# Changes to an antibody Fv against a phage tail assembly chaperone

The target is a phage tail assembly chaperone from Burkholderiales, or possibly one domain of it.

Target sequence: MAKLTLQPKPEFKGTVEIPSAGDGLVTIEVTFIHRTKTQLDEFIKTRTGVDDHVSFMDMVSGWDLKDKFNEDNVKLLLENYISAAQVTFQRYVALLVDGKAKN

Starting Fv, with heavy (HC) and light (LC) chains each numbered sequentially: VH: QVQLVESGGGVVQPGRSLRLSCAASGFTFSKYFMHWVRQTPDRGLEWVAIILFYNVPKFYADSVKGRFTISRDNYKNTLYLQMNSLRAEDTAVYFCARSLPLFGQLGYLDYWGQGTLVTVSS VL: DIQMTQSPSTLSASVGDRVTITCRASQSVKKELAWYQQKPGKAPKLLIYKTSILQTGVPSRFSGSGSGTEFTLTISGLQPDDFVTYYCLQVLSDLTFGQGTKVEIK

Computed backbone of the complex, before any changes:
Amino acid sequence: MAKLTLQPKPEFKGTVEIPSAGDGLVTIEVTFIHRTKTQLDEFIKTRTGVDDHVSFMDMVSGWDLKDKFNEDNVKLLLENYISAAQVTFQRYVALLVDGKAKN
Amino acid sequence: QVQLVESGGGVVQPGRSLRLSCAASGFTFSKYFMHWVRQTPDRGLEWVAIILFYNVPKFYADSVKGRFTISRDNYKNTLYLQMNSLRAEDTAVYFCARSLPLFGQLGYLDYWGQGTLVTVSS
Amino acid sequence: DIQMTQSPSTLSASVGDRVTITCRASQSVKKELAWYQQKPGKAPKLLIYKTSILQTGVPSRFSGSGSGTEFTLTISGLQPDDFVTYYCLQVLSDLTFGQGTKVEIK
């Protein structure tokens, strides 16, 4: 029996490696919002000029941190970890396109 | 230290194909978006295509959709442009360029190659 | 489709002058505008991004301002190497260049 269905789940889990000064790469688990090819194309075309925390919360709906997932804590993450938005975006595209992308 | 070197340009007849290459060095190629931009004396600079970290997603200017294909090989640090069904108006100097590494700055082209000339004429 | 119009098309000036180049968008591009310099036979070089942020290695005599539909590049104290062509680029949607402004020695 094939596991693939024509309508994928609306969300999926993934890991993101976040650069942390003094600690190297710190892995967190996030819940990503699934996008179709058309939806991903539109998401990417509209990122310029959008604040990073808005774009982050448009691709991520949850995480495994002790802190509550909300706008204020997303802003705090992105303020304290300069590359977090970029590495999360790269991981998001990789998982949607390849499912098991290598860094 | 960032270097982008285009190759593969030349003179071809309308309707034929060419494949351009862009060799990258001095940066982590797989972490950057890559673009093709072309230039003519009478039409100026025209953006042609972008490719993200992998061979998808990618986007094209309307003038080249369906005829041109952008691709990349992250192991060879090389960007490609396959140009099919070439027309006289495709005659231009073709540049490869990368986007800035800062998040939220898609489309800011911080380093360019020196270009390769494509001439489409009978 | 966002159209970018530069003015003037050609500008005559002397070494040491202060010059201003204007770029107008057909619709708002917010602050998502870049300025490029191009010497003859060379690729364009990024000067300014996000309207006003200088690229690394660009002299402070270059500055940018504006928002929405109207943007300026100012060169304070023109140097001999500045007598070349300048382009604006909007990057909000579908990357569009202006037609260019040539700065010529008087």
């Amino acid at each position: 029996m094939a596991k693939l269905t024509l309508q994928p789940k609306p969300e999926f889990k993934g890991t993101v490696e976040i650069p942390s000064a003094g600690d190297g790469l710190v892995t967190i688990e996030v819940t990503f919002i699934h996008r179709t090819k058309t939806q991903l194309d539109e998401f990417i075309k509209t990122r310029t000029g959008v604040d990073d925390h808005v774009s982050f919360m448009d691709m991520v709906s949850g995480w495994d941190l002790k802190d509550k997932f909300n706008e204020d804590n997303v802003k705090l993450l992105l303020e304290n970890y300069i590359s977090a938005a970029q590495v999360t975006f790269q991981r998001y595209v990789a998982l949607l396109v390849d499912g098991k992308a290598k860094n | 230290q960032v270097q982008l070197v285009e190759s593969g340009g030349g003179v071809v007849q309308p309707g034929r194909s060419l494949r351009l290459s862009c060799a990258a060095s001095g940066f982590t190629f797989s972490k950057y978006f890559m673009h093709w931009v072309r230039q003519t004396p009478d039409r100026g600079l025209e953006w042609v295509a972008i490719i993200l970290f992998y061979n998808v997603p990618k986007f094209y200017a309307d003038s080249v959709k369906g005829r041109f294909t952008i691709s990349r090989d992250n192991y060879k640090n090389t960007l490609y442009l396959q140009m099919n069904s070439l027309r006289a108006e495709d005659t231009a100097v073709y540049f490869c360029a990368r986007s800035l590494p800062l998040f939220g700055q898609l489309g800011y082209l911080d380093y360019w190659g020196q270009g390769t000339l494509v001439t489409v004429s009978s | 489709d966002i159209q970018m119009t530069q003015s003037p098309s050609t500008l005559s000036a002397s070494v040491g002058d202060r010059v201003t180049i204007t770029c107008r968008a057909s619709q708002s591009v917010k602050k998502e505008l870049a300025w490029y310099q191009q010497k003859p036979g060379k690729a364009p070089k990024l000067l300014i991004y996000k309207t006003s942020i200088l690229q690394t290695g660009v002299p402070s005599r270059f500055s940018g301002s504006g928002s929405g539909t109207e943007f300026t590049l100012t060169i304070s104290g023109l140097q001999p190497d500045d007598f070349v062509t300048y382009y604006c680029l909007q990057v909000l949607s579908d990357l569009t260049f202006g037609q260019g402004t040539k700065v010529e020695i008087k």

All structures here are computed, so every effect on binding is a prediction and not a measurement.

## HC V56A/G104S

Swapped into the starting design, HC V56A/G104S boosts predicted binding. In CDR-H2, Val56 packs against target Val97, whereas Ala56 only brushes Val93 and Val97. In CDR-H3, Ser104 extends glycine's light contacts with target Thr48, Gly49 and Asp52 to Arg47 and Val50, and neighboring HC Phe103 gains packing against target Ala85. Neither change can be credited alone, and the pair becomes the template.

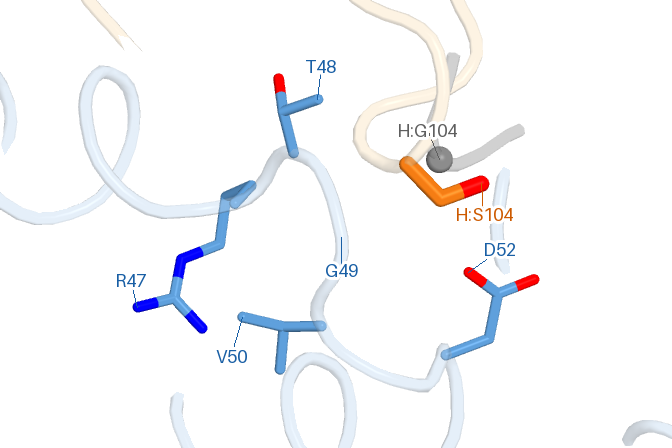
HC G104S beside target Arg47 to Val50 and Asp52, with the old residue gray, the new one orange and the target blue. The close-ups each come from a single predicted structure, whose polar contacts are dashed; the discussion ignores those that don't recur across predictions.

## HC Y54N

In this binder, HC Y54N leaves predicted binding about the same. This CDR-H2 position trades packing against target Ala94 for a glancing contact with Asp98, while HC Pro57 shifts from target Leu40 to Val93. The ring seems dispensable, but the template keeps HC Tyr54.

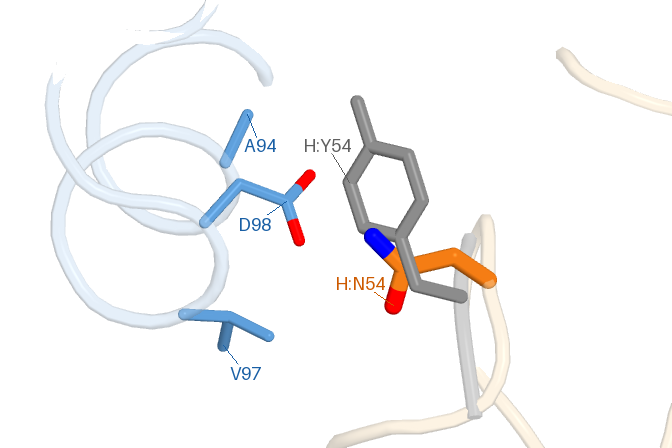
HC Y54N with target Ala94, Val97 and Asp98.

## HC K31T

Swap in HC K31T and the Fv is predicted to bind more weakly. Lysine and threonine at this CDR-H1 position both just graze target Gln90, so the contacts do not explain the loss. HC Lys31 stays.

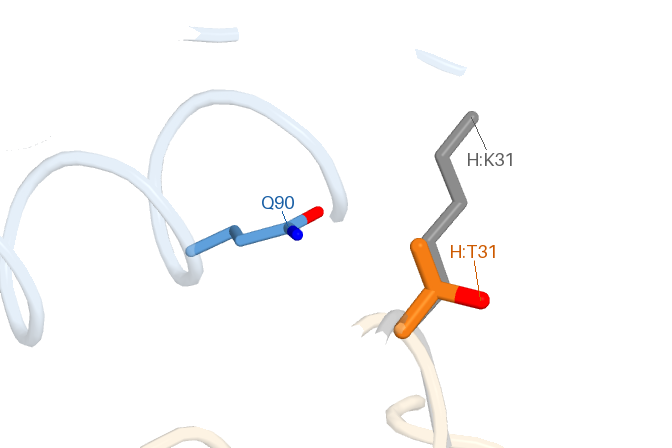
HC K31T beside target Gln90.

## HC A56F/S104H

The HC A56F/S104H variant looks like a far worse binder than the template in the model. HC Phe56 presses against target Lys37 and Val97, where alanine makes only light contacts. HC His104 brushes target Gly49 and Asp52 but loses serine's other partners. Added bulk may fit poorly at either site, and the pair is dropped.

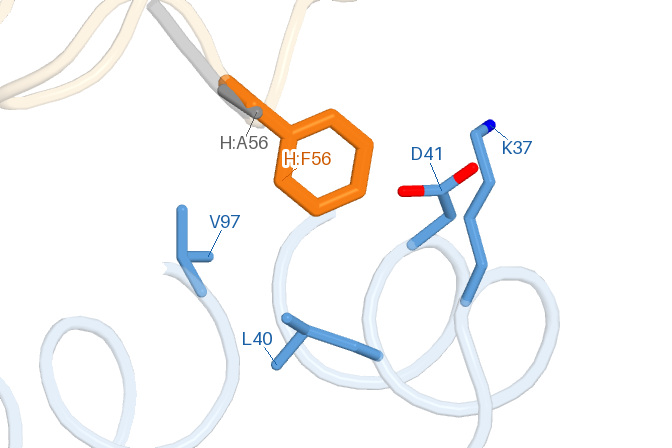
HC A56F among target Lys37, Leu40, Asp41 and Val97.

## HC F103L/S104F

Introduced into the template, HC F103L/S104F impairs predicted binding. HC Phe103 nestles among target Arg47, Asp52, Ser55, Met59, Ala85 and Phe89, while leucine merely grazes Asp52. HC Phe104 takes over target Arg47, Ser55, Met59 and Phe89. This partly hydrophobic pocket appears to suit a ring, but supplying one from the next position seemingly fails to compensate. The template stands.

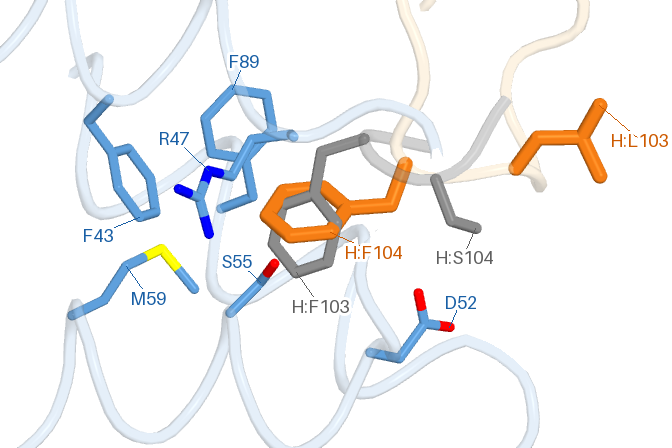
HC F103L/S104F, with the old binder laid onto the new pose, against target Phe43, Arg47, Asp52, Ser55, Met59 and Phe89.

## HC P57R/F103S

In this binder, HC P57R/F103S sharply reduces predicted binding. In the template, HC Pro57 in CDR-H2 rests on target Leu40 and Ile44, and HC Phe103 fills its pocket. The variant yields no reliable pose from which to read contacts. Making two nonpolar contact points polar plausibly accounts for the loss, and neither change is kept.

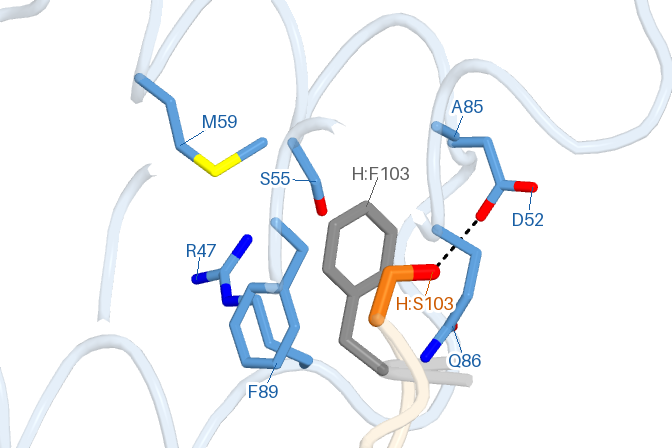
HC F103S with target Arg47, Asp52, Ser55, Met59, Ala85, Gln86 and Phe89.

## HC K31D/S104R

Swap in HC K31D/S104R and the modeled binder ends up weaker. HC Asp31 loses lysine's slight contact with target Gln90, while HC Arg104 replaces serine's light contacts with a salt bridge to target Asp52. The charge pair may not repay the cost of arginine's bulk or the missing lysine. The template is unchanged.

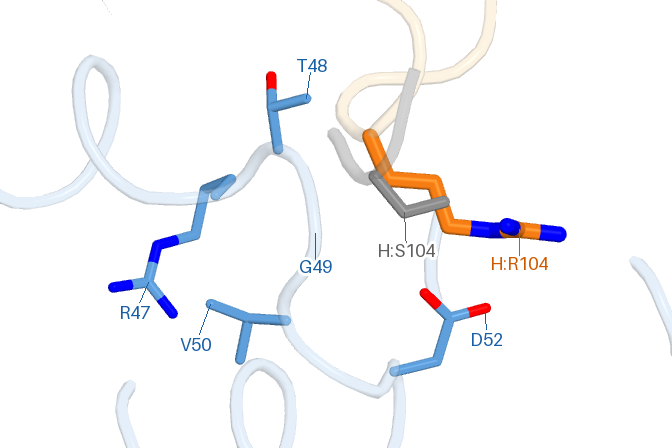
HC S104R beside target Arg47 to Val50 and Asp52.

## HC F33Y/L106I

The HC F33Y/L106I variant is predicted to be a better binder than the template. In CDR-H1, Phe33 packs against target Phe89, whereas Tyr33 lightly touches both Phe89 and Gln86. In CDR-H3, Ile106 skims target Ile44 and Thr48 just as leucine does, and elsewhere HC Pro57 loses target Leu40. A hydroxyl may suit the nearby glutamine, but these contacts do not clearly explain the gain. Both changes enter the template.

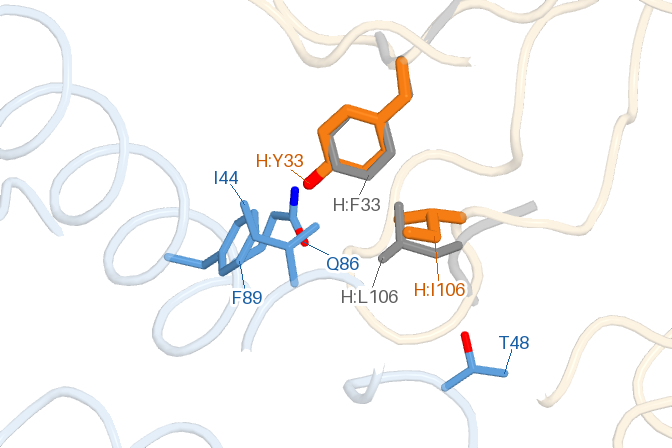
HC F33Y/L106I with target Ile44, Thr48, Gln86 and Phe89.

## HC Y33K/F59V

Placed in the template, HC Y33K/F59V severely impairs predicted binding. HC Phe59 in CDR-H2 lies across target Asp41, Ile44 and Lys45, on one face of a helix, and HC Tyr33 borders target Gln86 and Phe89. The variant cannot be placed with confidence. Losing either ring could be responsible, and both are retained.

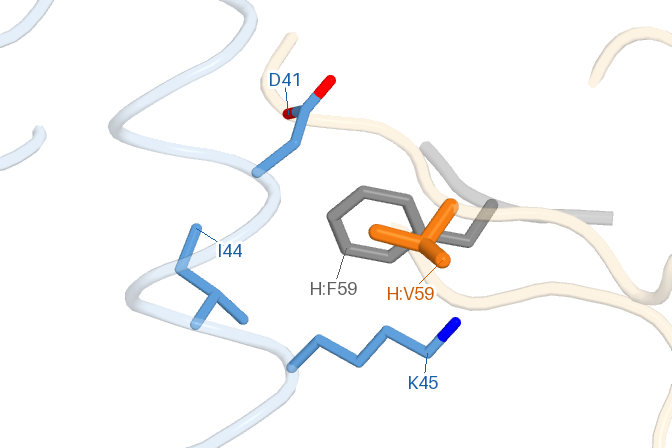
HC F59V against target Asp41, Ile44 and Lys45.

## HC L102F

In this binder, HC L102F makes little difference to computed binding. Leucine and phenylalanine both pack against target Gln86 from CDR-H3, and the larger side chain finds no extra partner. The template keeps HC Leu102.

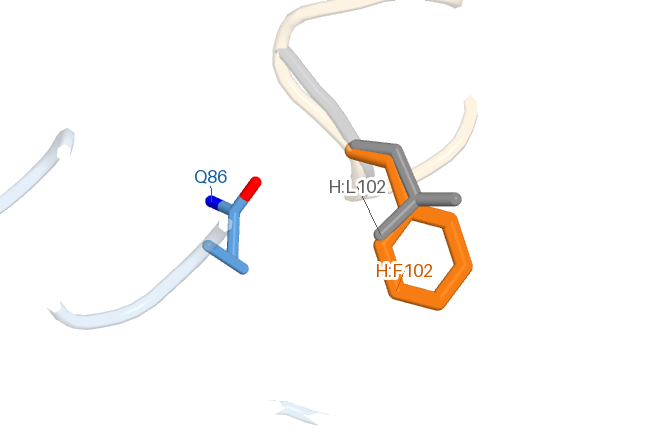
HC L102F beside target Gln86.

## HC F53Y/I106G

Swap in HC F53Y/I106G and the expected result is a weaker binder. In CDR-H2, Tyr53 keeps phenylalanine's packing against target Phe89 and Gln90 but loses Val93, while HC Gly106 no longer reaches target Ile44. Target Gln86 gains a backbone hydrogen bond with HC Lys31 but loses one with HC Phe103, along with packing from HC Leu102. Glycine may loosen CDR-H3, although the hydroxyl could also contribute. Neither change is kept.

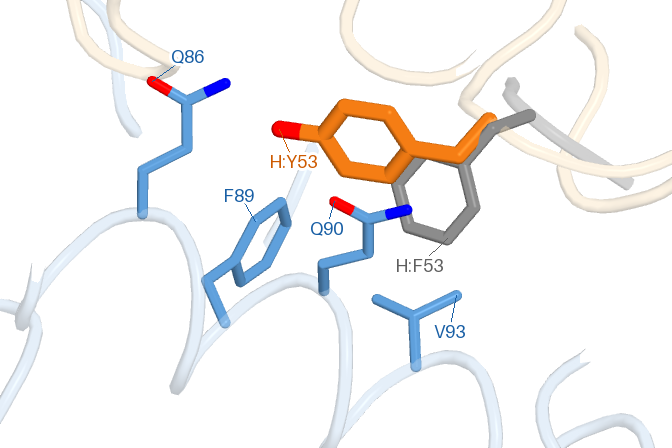
HC F53Y with target Gln86, Phe89, Gln90 and Val93.

## LC L92Y

The LC L92Y variant is modeled as a far worse binder than the template. Leu92 in CDR-L3 brushes target Lys45 and Thr48, whereas tyrosine holds no steady contact. Such slight contacts hardly explain so large a drop, though the ring may be hard to accommodate. LC Leu92 stays.

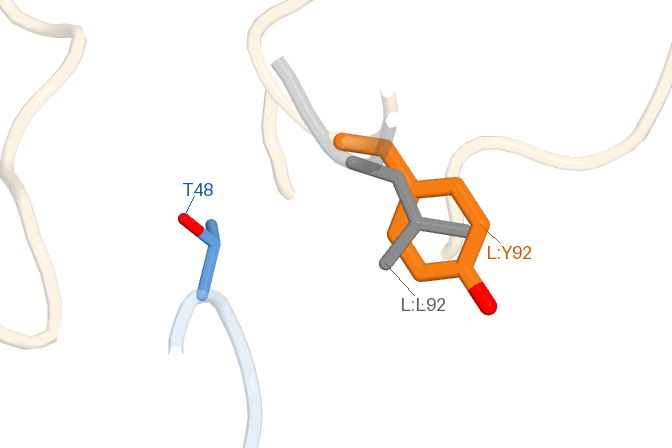
LC L92Y near target Thr48.

## HC A56Y/S104E

Swapped into the template, HC A56Y/S104E greatly impairs predicted binding. Where alanine only grazes target Val97, HC Tyr56 packs against target Lys37 and Val97 and hydrogen-bonds to Asp41. HC Glu104 retains serine's light contacts but brings a negative charge near target Asp52, and HC Leu102 loses its packing against target Gln86. Crowding or repulsion may outweigh the new contacts. The pair is dropped.

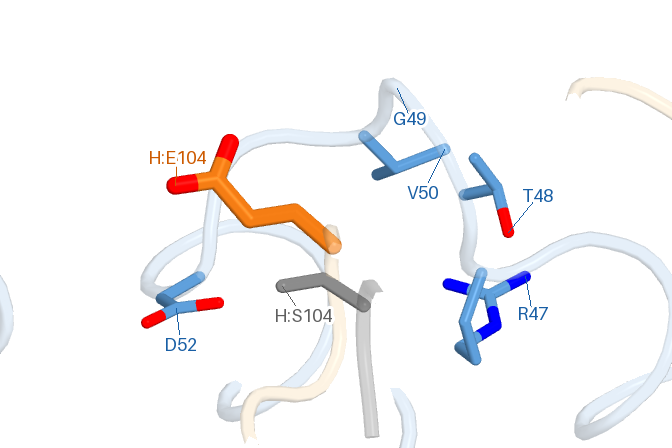
HC S104E beside target Arg47 to Val50 and Asp52.

## HC F59D/LC L92W

In this binder, HC F59D/LC L92W strongly reduces predicted binding. No dependable pose emerges. Aspartate replaces the ring covering target Asp41, Ile44 and Lys45, probably a poor match for the first two. Tryptophan adds bulk where leucine skims target Lys45 and Thr48. Either change could be costly, and the template stands.

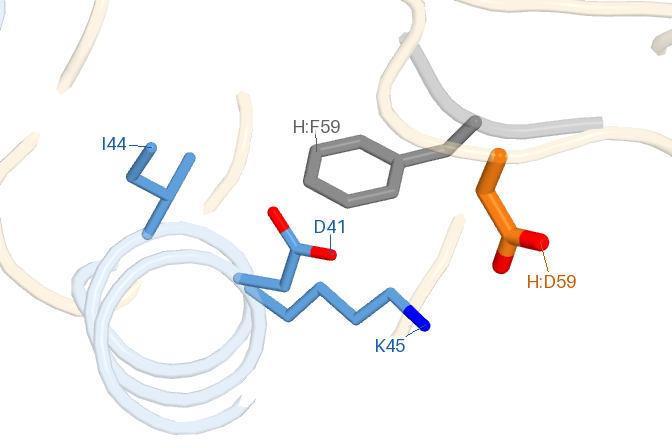
HC F59D, with the variant laid onto the earlier design's pose, against target Asp41, Ile44 and Lys45.

## HC F103W/LC V91S

Swap in HC F103W/LC V91S and predicted binding ends up far weaker. HC Trp103 stays in the pocket, adding a hydrogen bond to target Asp52 and packing against Asp52 and Met59. However, it loses phenylalanine's packing against target Arg47 and the backbone hydrogen bond to Gln86. In CDR-L3, Ser91 grazes target Thr48 as valine does, while HC Pro57 regains target Leu40. The larger ring may displace the backbone, but the LC change could also matter. Neither is kept.

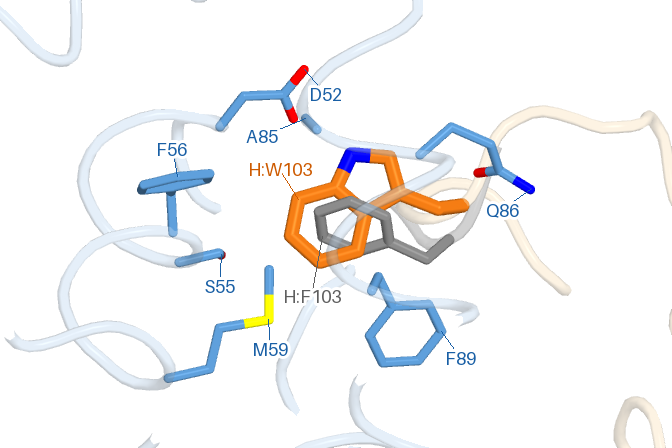
HC F103W among target Asp52, Ser55, Phe56, Met59, Ala85, Gln86 and Phe89.

## HC K31V

The HC K31V variant looks like a worse binder than the template in the prediction. Valine loses the faint contact with target Gln90, and HC Leu102 stops packing against target Gln86. Together with the threonine and aspartate variants, this suggests that lysine's length or charge matters. HC Lys31 remains.

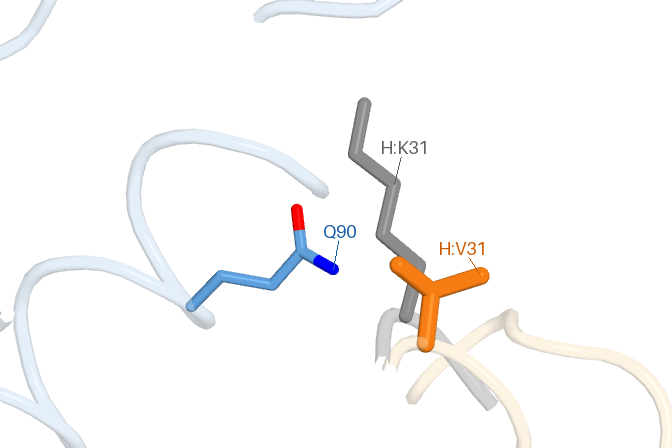
HC K31V beside target Gln90.

## HC L52M

Introduced into the template, HC L52M leaves predicted binding essentially unaltered. Both side chains pack against target Ile44 from CDR-H2, suggesting that either medium-sized hydrophobic residue serves. The template keeps HC Leu52.

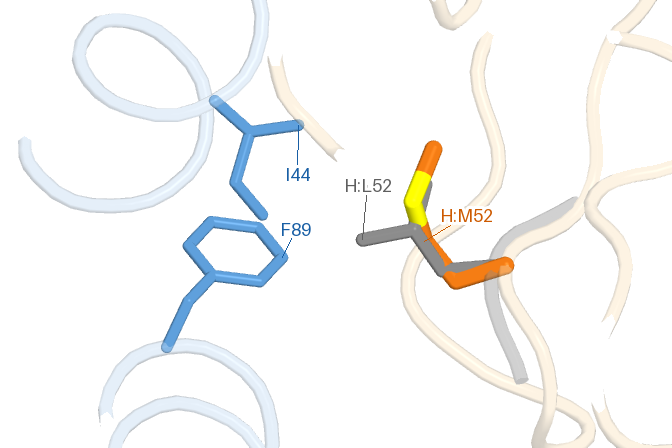
HC L52M with target Ile44 and Phe89.

## HC F53L

In this binder, HC F53L boosts predicted binding. HC Phe53 packs against target Phe89, Gln90 and Val93, while leucine retains only Gln90. These contacts do not explain the gain, though a smaller side chain might let neighboring loops settle against the helix. The change is carried forward.

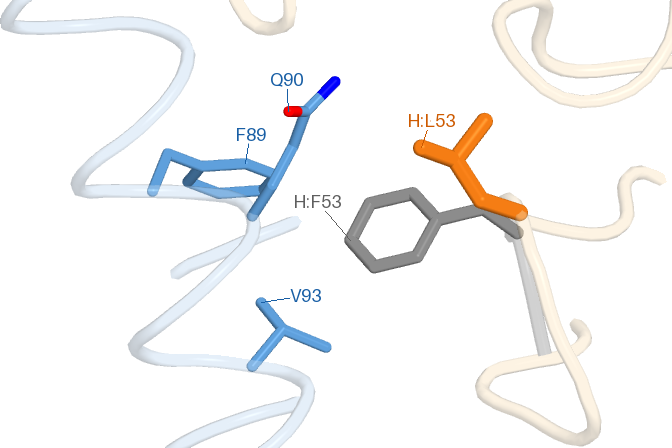
HC F53L with target Phe89, Gln90 and Val93.

## HC F33Y/F53L/V56A/G104S/L106I

The best design combines these HC changes with the original LC. It is predicted to bind far better than the start, with a confidently modeled interface.

Final sequence: VH: QVQLVESGGGVVQPGRSLRLSCAASGFTFSKYYMHWVRQTPDRGLEWVAIILLYNAPKFYADSVKGRFTISRDNYKNTLYLQMNSLRAEDTAVYFCARSLPLFSQIGYLDYWGQGTLVTVSS VL: DIQMTQSPSTLSASVGDRVTITCRASQSVKKELAWYQQKPGKAPKLLIYKTSILQTGVPSRFSGSGSGTEFTLTISGLQPDDFVTYYCLQVLSDLTFGQGTKVEIK

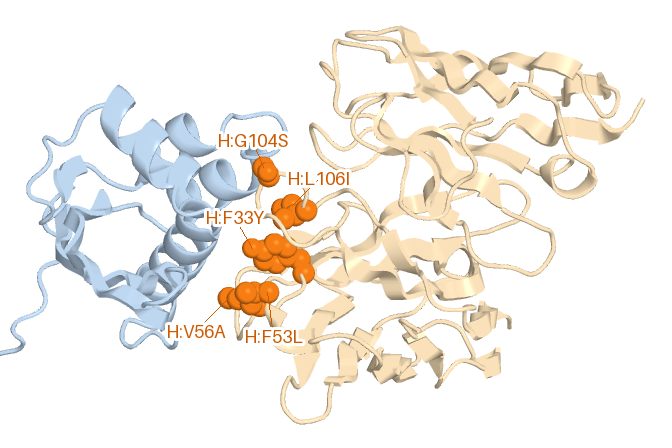
The whole final complex, with the target pale blue, the binder pale orange and side chains that differ from the start as orange spheres.

## What the predictions favor

The predictions favor phenylalanine at HC 103, set among target Arg47, Ser55, Ala85, Gln86 and Phe89, and at HC 59, across target Asp41, Ile44 and Lys45. Every replacement of these rings fares worse, though always alongside another change. HC Leu52 and Pro57 add nonpolar cover around target Ile44, with methionine tolerated at HC 52, and LC Glu32 rests against target Thr48 and Gly49.

Target Gln86 is the polar focus. It hydrogen-bonds with HC Tyr33, makes backbone hydrogen bonds with HC Pro101 and Phe103, and accepts packing from leucine or phenylalanine at HC 102. Nearby, leucine is preferred to phenylalanine at HC 53. The small HC Ala56 and Ser104 are supported as a pair, as are HC Tyr33 and Ile106.

The models argue against replacing HC Lys31, putting a large ring at LC 92 and, on evidence from paired changes, enlarging HC 56 or 104, even when the larger residue offers a new hydrogen bond or salt bridge.